Student: The target is a bacterial polymerase nucleotidyl transferase domain-containing protein: MNRENLIAFLKAHGAEIRGYGVKSLALFGSVARDEATANSDIDLLVEFDGKVTFDCYMDLKFFLEDSLGCPVDVVSKKMLKPQIRDVIETEAIYVS

The starting binder is this nanobody: EVQLVESGGGLVQPGRSLTLSCAASGFTSYKTLMGWYRQAPGKQRELVALIFRDYTYYADSVKGRFTISRDNAKNSIYLQMNSLRPEDTALYYCAKQKGFGDDSYSDENYYWGQGTQVTVSS

This is the structural model for those sequences.
């Protein structure tokens, strides 16, 4: 999955993604740097509308993996220490 | 079971170098936020460095002197400490942030190693 196609998919499915409690979503890691290979995980930085349940997290993850045909790693923004989150955000590409 | 086994501490003279190691088991270090913290006598534990994926962070007090790194084959992280100063004297802890699953991700709780002492003195 290339970066531009991934961005287009995520924007097209914005309502479904918000249905899982997602306030904002961004690409990071190799896909955001346009360095992903066919076997790369897709790294997503996600902010949820309040406290995320394990079920909501897993449902979002499975929806994306099923739709994209590759592993997706959903990382909750509030879970990261601000110091490392700020570093990730310098490369992040927000799609919502 | 998560385990963090630290090594490499010791007594060194100012200006010298030391490498700390943290062997991790029970999880994949690349997919987890890990780091080094230190606690000097009479002070609160403070962040030294973090590593997550290919991203790193350093406290201002160590930037340019310390380097955090990871060896994925050994599932280990390291702290290379150069140009050591007496104020670097502390008990150094390897730490792993707790993963997803339940409320643990909303809590800043960490798994901690036992600590390894670094003493910089002439």
């Amino acid at each position: 999955m290339n970066r531009e196609n991934l961005i287009a998919f995520l924007k097209a499915h914005g309502a479904e993604i918000r249905g899982y409690g997602v306030k904002s979503l961004a690409l990071f890691g190799s896909v955001a740097r346009d360095e992903a290979t066919a076997n790369s995980d897709i790294d997503l930085l996600v902010e949820f509308d309040g406290k995320v349940t394990f079920d909501c997290y897993m449902d979002l993850k499975f929806f994306l993996e099923d739709s994209l045909g590759c592993p997706v790693d959903v990382v909750s923004k509030k879970m990261l220490k601000p110091q490392i989150r700020d570093v990730i955000e310098t490369e992040a590409i927000y799609v919502s | 079971e998560v385990q963090l086994v630290e090594s490499g501490g010791g007594l060194v003279q100012p200006g010298r170098s030391l490498t700390l190691s943290c062997a991790a088991s029970g999880f994949t270090s690349y997919k987890t936020l890990m780091g080094w913290y230190r606690q000097a006598p009479g002070k609160q534990r403070e962040l030294v460095a973090l590593i997550f994926r290919d991203y790193t962070y350093y406290a201002d007090s160590v930037k340019g002197r310390f380097t955090i790194s990871r060896d994925n084959a050994k599932n280990s992280i390291y702290l290379q400490m150069n140009s050591l100063r007496p104020e670097d004297t502390a008990l150094y802890y390897c730490a792993k942030q707790k993963g997803f699953g339940d409320d643990s991700y909303s809590d800043e709780n960490y798994y901690w190693g036992q600590g390894t002492q670094v003493t910089v003195s002439s």

All structures and effects on binding here are a prediction model's presumably reasonable guesses, not measurements.

The first design makes the swap Y57L in the binder's CDR2 loop, where the tyrosine rests against target Q83. Does it favour or disfavour binding?

Tutor: It is predicted to disfavour binding strongly. No reliable placement on the target emerges, so there are no new contacts to explain the loss. The starting binder remains the parent sequence, the one on which the next design is built.

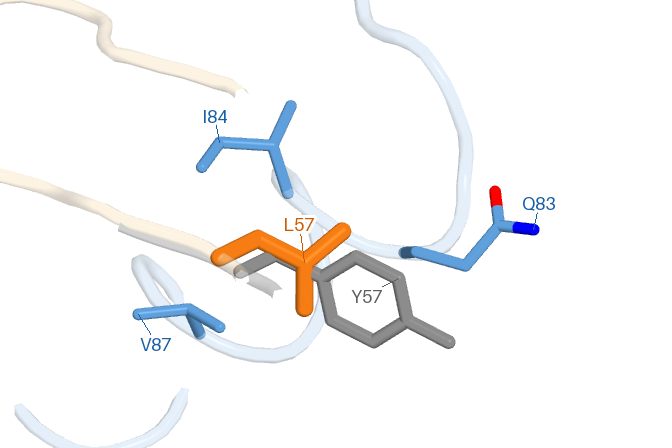
Binder swap Y57L, with the old side chain gray, the new one orange, and target Q83, I84 and V87 blue. In every panel, a dashed line is a polar contact in that particular model; only those that persist from model to model count as bonds in the text.

Student: Next come Y55Q and Y105D together. Binder Y55, in CDR2, touches target F28, I84, V87, I88 and E91, and hydrogen bonds to E91 and the G29 backbone. Binder Y105, in CDR3, touches target M79. Which way does binding move?

Tutor: Downward: predicted binding deteriorates, and both swaps are dropped. The binder's position becomes uncertain. Removing a ring from so hydrophobic a patch is a plausible cause, but this design cannot separate the two swaps.

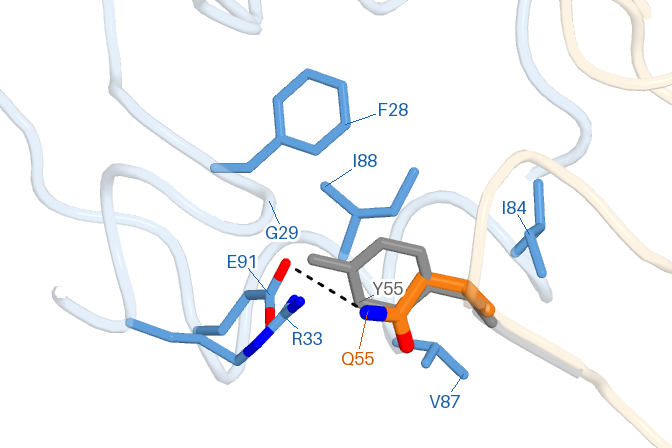
Binder swap Y55Q with target F28, G29, I84, V87, I88 and E91.

Student: Binder S104, in CDR3, has no steady partner on the target. Could S104G give a tighter hold?

Tutor: No, the predicted hold stays similar, and serine remains. The glycine backbone hydrogen bonds to target K81, though extra loop flexibility may offset that gain.

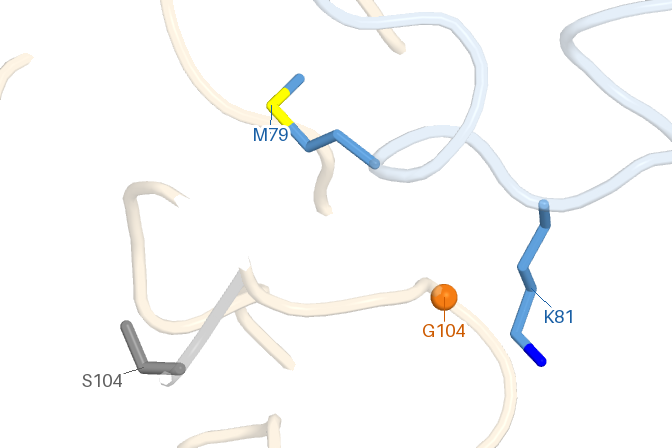
Binder swap S104G near target M79 and K81, with the old binder overlaid on the new pose.

Student: Binder D54, in CDR2, forms a salt bridge with target R33. Where does D54E stand relative to the parent sequence?

Tutor: Level with it in the predictions, so it is not kept. Glutamate preserves the bridge and lies against R33, but also brings its negative charge near target E91. The attraction and repulsion may cancel.

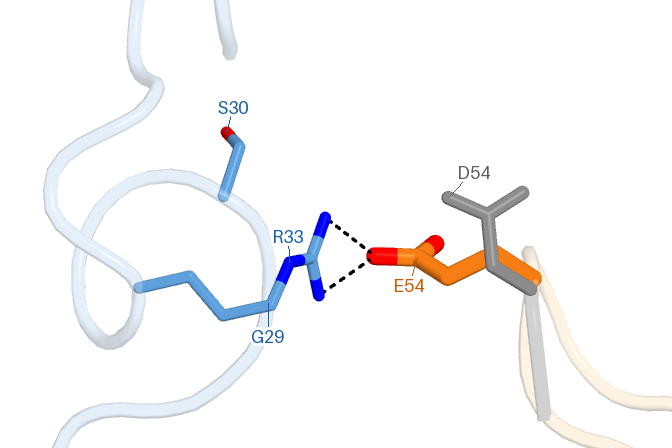
Binder swap D54E with target G29, S30 and R33.

Student: Does E108Q favour or disfavour binding? This glutamate in the binder's CDR3 makes no lasting target contact.

Tutor: It is predicted to do neither, and the parent sequence stands. Glutamine finds no regular partner either, which probably explains why removing the charge matters little.

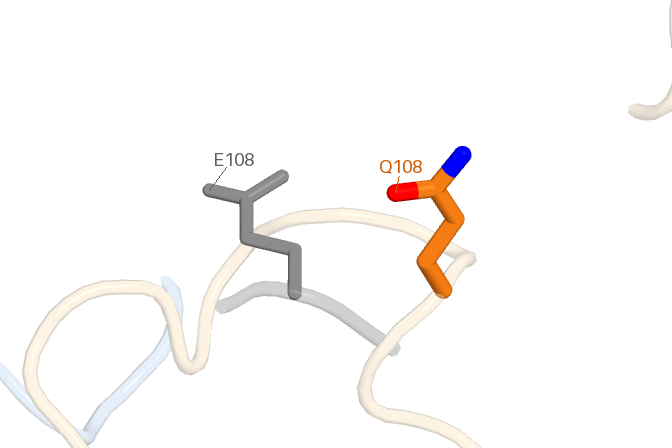
Binder swap E108Q, with the old binder overlaid on the new pose and no target residue close enough to draw.

Student: Binder D103, also in CDR3, likewise lacks a steady contact. In which direction does D103I shift binding?

Tutor: There is no predicted shift, so aspartate stays. Isoleucine meets target M79, and binder Y105 gains a hydrogen bond to the target K78 backbone. A hydrophobic side chain suits methionine, but these additions bring no evident benefit.

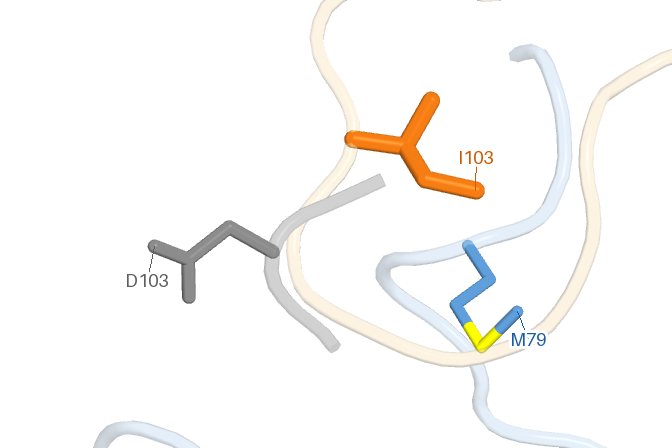
Binder swap D103I beside target M79, with the old binder overlaid on the new pose.

Student: Binder R53, in CDR2, forms salt bridges with D43 and D73 on the target's strands. Could R53K tighten the hold?

Tutor: Yes, a tighter hold is predicted, and R53K enters the parent sequence. Lysine keeps both bridges and also nestles against target F28 and D43. Its slimmer tip may fit the acidic pair more easily than arginine's broad one, letting its carbon chain lie along the phenylalanine.

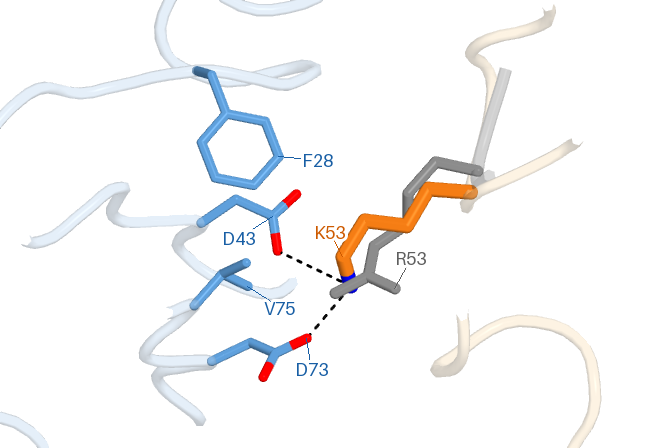
Binder swap R53K with target F28, D43, D73 and V75.

Student: Binder Y57 still leans on target Q83. Where does Y57S stand against this new parent sequence?

Tutor: Level in predicted binding, and tyrosine is retained. Serine touches target Q83 and I84, while binder Q97 settles against target M79. The ring seems dispensable here, so its loss alone is a poor explanation for the earlier leucine result.

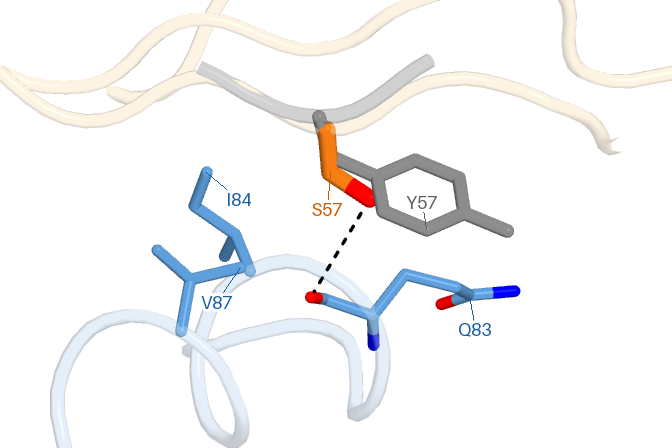
Binder swap Y57S with target Q83, I84 and V87.

Student: In the current parent sequence, binder Y105 lies against target K78. Is Y105T favourable or unfavourable for binding?

Tutor: Neither, by the prediction, and it is set aside. Threonine has no consistent contact, but neighbouring binder S104 gains hydrogen bonds to target K81 and the L80 backbone. The loop may compensate by rearranging.

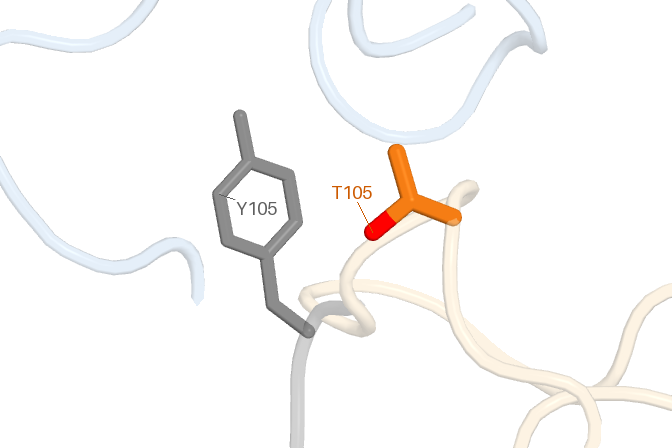
Binder swap Y105T, with the old binder overlaid on the new pose and no target residue near enough to show.

Student: Y105P replaces that same tyrosine beside target K78. Does binding go up or down?

Tutor: Computed binding holds about steady, so the parent sequence is unchanged. Proline reaches target F54, while binder F100 loses touch with target Y57. CDR3 appears to trade one hydrophobic contact for another.

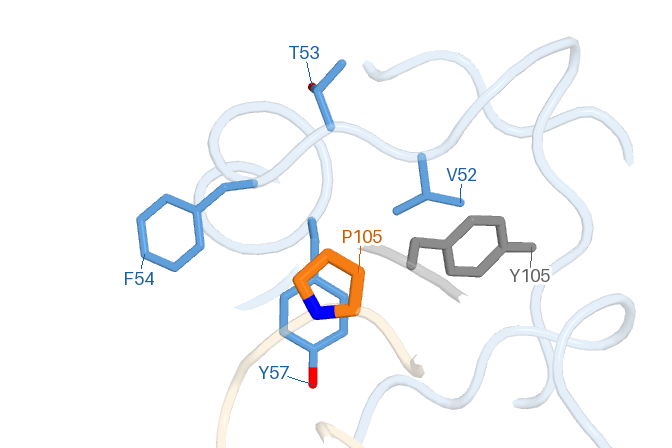
Binder swap Y105P near target V52, T53, F54 and Y57, with the old binder overlaid on the new pose.

Student: Now L33E comes with S104G. Binder L33, in CDR1, touches target K81 and I84, while binder S104 has no stable contact. Could the pair give a tighter hold?

Tutor: Yes, the modelled hold is tighter, and both swaps join R53K in the parent sequence. E33 sits against target L80, K81 and I84 and hydrogen bonds to the K81 backbone. G104 only grazes target K78 and M79. Binder Y37 and Q97 also come to rest on target K81 and M79, respectively.

Since S104G alone changes little in the starting binder, L33E is the likelier contributor. Glutamate can keep some of leucine's packing while accepting a hydrogen bond, which a leucine side chain cannot do.

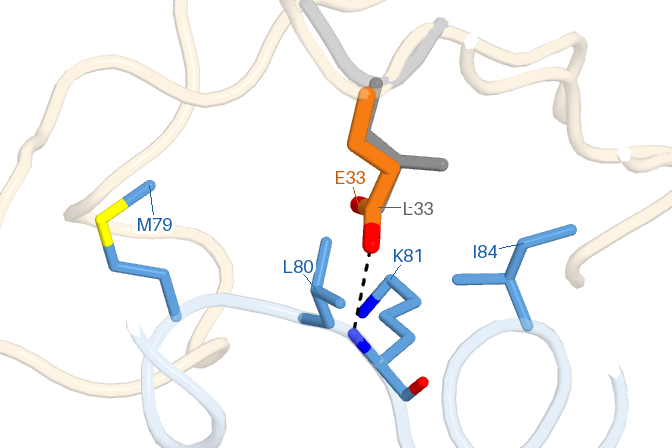
Binder swap L33E with target M79, L80, K81 and I84.

Student: Binder L50, in CDR2, touches target K81 and I84, and binder F100, in CDR3, touches target T53, F54 and Y57. Where does a design with L50F and F100L stand?

Tutor: Far behind the parent sequence in predicted binding, so neither is kept. F50 still meets K81 and I84, but L100 retains only target F54. Binder Y37 gains a hydrogen bond to target K81, and binder L47, in the framework, loses target Q83. Crowding at 50, reduced coverage at 100, or both could be responsible.

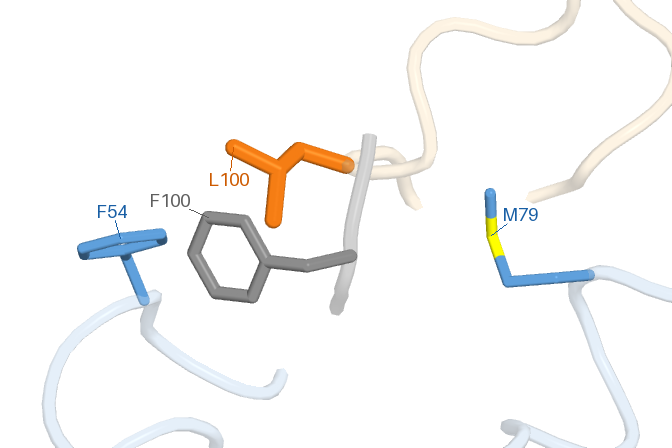
Binder swap F100L near target F54 and M79, with the old binder overlaid on the new pose.

Student: The backbone of binder G101, in CDR3, hydrogen bonds to target S76. Does G101A favour or disfavour binding?

Tutor: It is expected to do neither, and glycine stays. Alanine loses that bond and just brushes target M79, while binder F100 gains contact with M79, perhaps making up the difference.

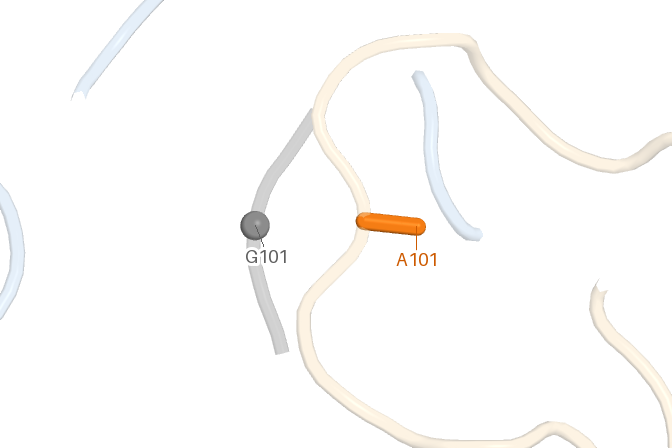
Binder swap G101A, with the old binder overlaid on the new pose and no target residue within drawing range.

Student: Binder Y55 lies among target F28, G29, I84, V87, I88 and E91, still hydrogen bonded to G29 and E91, and binder Y57 touches target Q83. Which way does binding move with Y55R and Y57Q together?

Tutor: Sharply downward in the prediction, and both are discarded. No dependable bound arrangement is found. Arginine's charge plausibly suits that largely hydrophobic patch poorly, which would fit the earlier loss involving polar Y55Q, but Y57Q may share the blame.

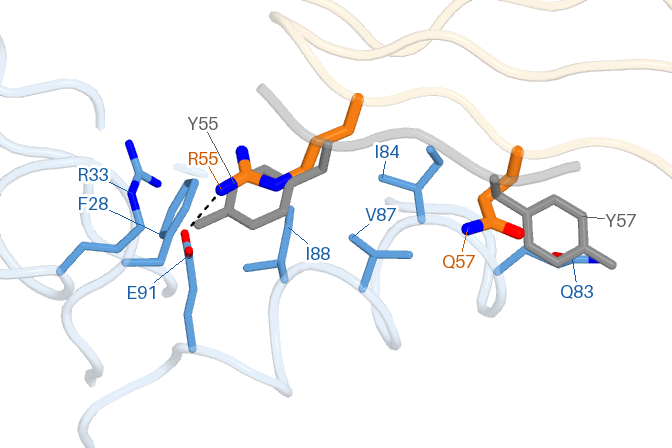
Binder swaps Y55R and Y57Q with target F28, R33, Q83, I84, V87, I88 and E91.

Student: Could Y57N with Y105T tighten the hold? Binder Y57 touches target Q83, and binder Y105 now lies along target L80, K81 and P82, its backbone hydrogen bonded to K81.

Tutor: No, the computed hold stays similar, and neither is carried forward. Asparagine still meets Q83, and threonine keeps L80, K81 and the backbone bond. Those contacts apparently need no aromatic ring.

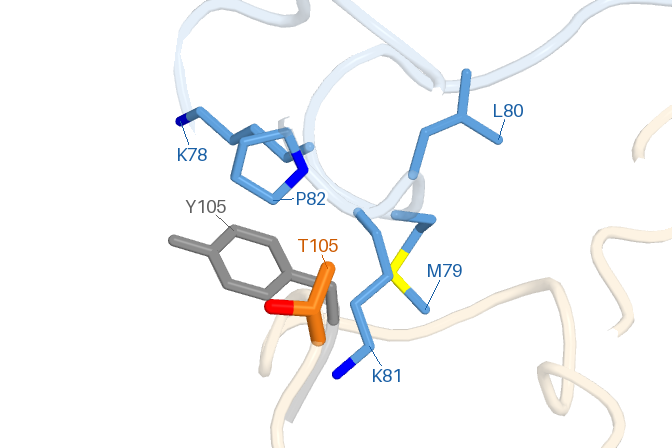
Binder swap Y105T with target K78, M79, L80, K81 and P82.

Student: L50W changes only the binder leucine that rests on target K81 and I84. Where does it stand relative to the parent sequence?

Tutor: Behind it in predicted binding, so leucine stays. Tryptophan touches the same residues, but binder E33 loses its packing against them, and binder Q97 no longer rests on target M79. New contacts from binder Y37 and L47 to target K81, and from binder Y105 to M79, do not make up for it. A bulky ring probably crowds its neighbours, which also fits the design containing L50F.

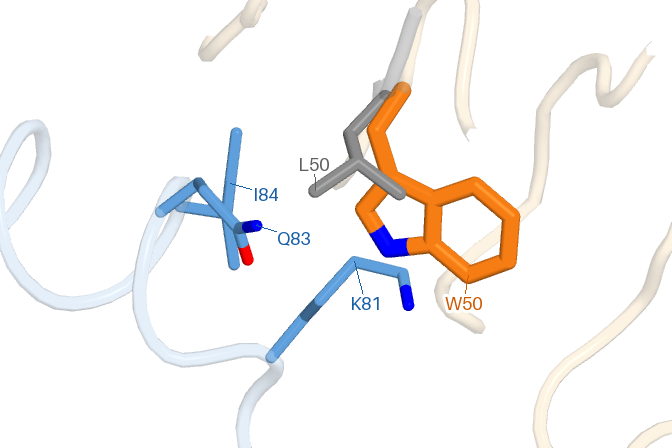
Binder swap L50W with target K81, Q83 and I84.

Student: Binder Y110, in CDR3, lies against target K81. Does Y110A favour or disfavour binding?

Tutor: It favours binding in the prediction and joins the parent sequence. Alanine has no steady target contact, but binder E33 now forms a salt bridge with K81. Binder F100 trades target T53 for M79, and binder Y105 reaches target K51, while binder Y37 and Q97 lose their packing on target K81 and M79. Removing the ring may give the lysine room to pair with the glutamate.

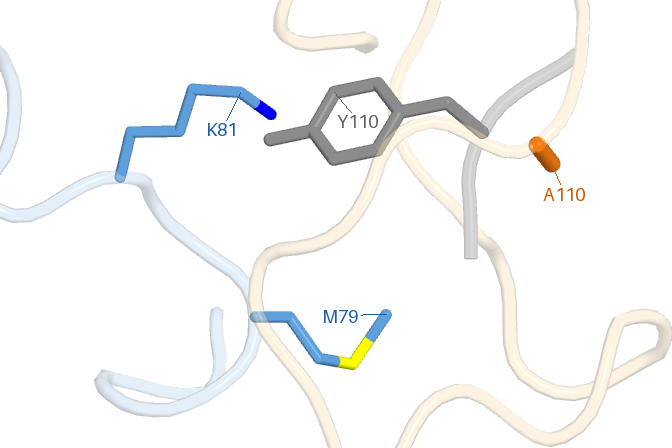
Binder swap Y110A with target M79 and K81.

Student: Which design is best overall?

Tutor: The one carrying L33E, R53K, S104G and Y110A. It is predicted to bind far better than the starting nanobody, and its interface is modelled with confidence.

Its sequence is: EVQLVESGGGLVQPGRSLTLSCAASGFTSYKTEMGWYRQAPGKQRELVALIFKDYTYYADSVKGRFTISRDNAKNSIYLQMNSLRPEDTALYYCAKQKGFGDDGYSDENAYWGQGTQVTVSS

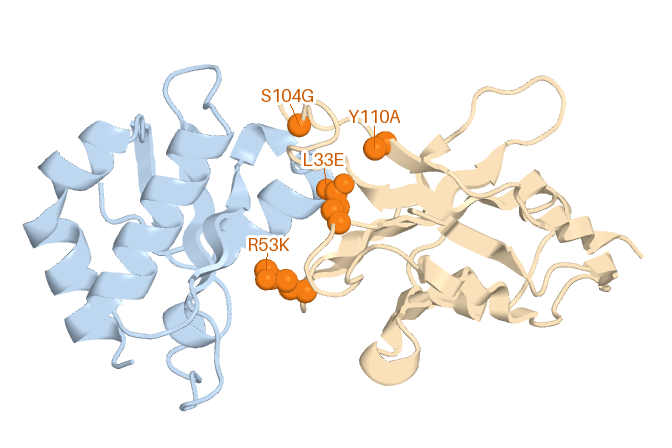
The whole final complex, with the target pale blue, the binder pale orange, and side chains that differ from the start as orange spheres.

Student: What does this target want from a binder?

Tutor: The predictions favour a hydrophobic centre bordered by matched charges. Binder F52 and Y55 cover target F28 and the helical face bearing I84, V87 and I88, with Y55 adding hydrogen bonds. Lysine is preferred to arginine at binder 53, facing target D43 and D73, while binder K31 and D54 pair with target D41 and R33.

Around target K81, they favour glutamate at binder 33, leucine at 50 and, alongside that glutamate, a small alanine at 110. Binder D107 and N109 also hydrogen bond to that lysine, and the ring of binder F100 covers target V52, F54, Y57 and M79.

They argue against large rings at binder 50 and leucine at 57, although small polar residues are tolerated at 57. Keeping binder Y55 and F100 looks prudent, though neither is ever swapped alone. The single swaps at binder 101, 103, 104, 105 and 108 leave predicted binding about where it is, so those CDR3 positions appear less demanding.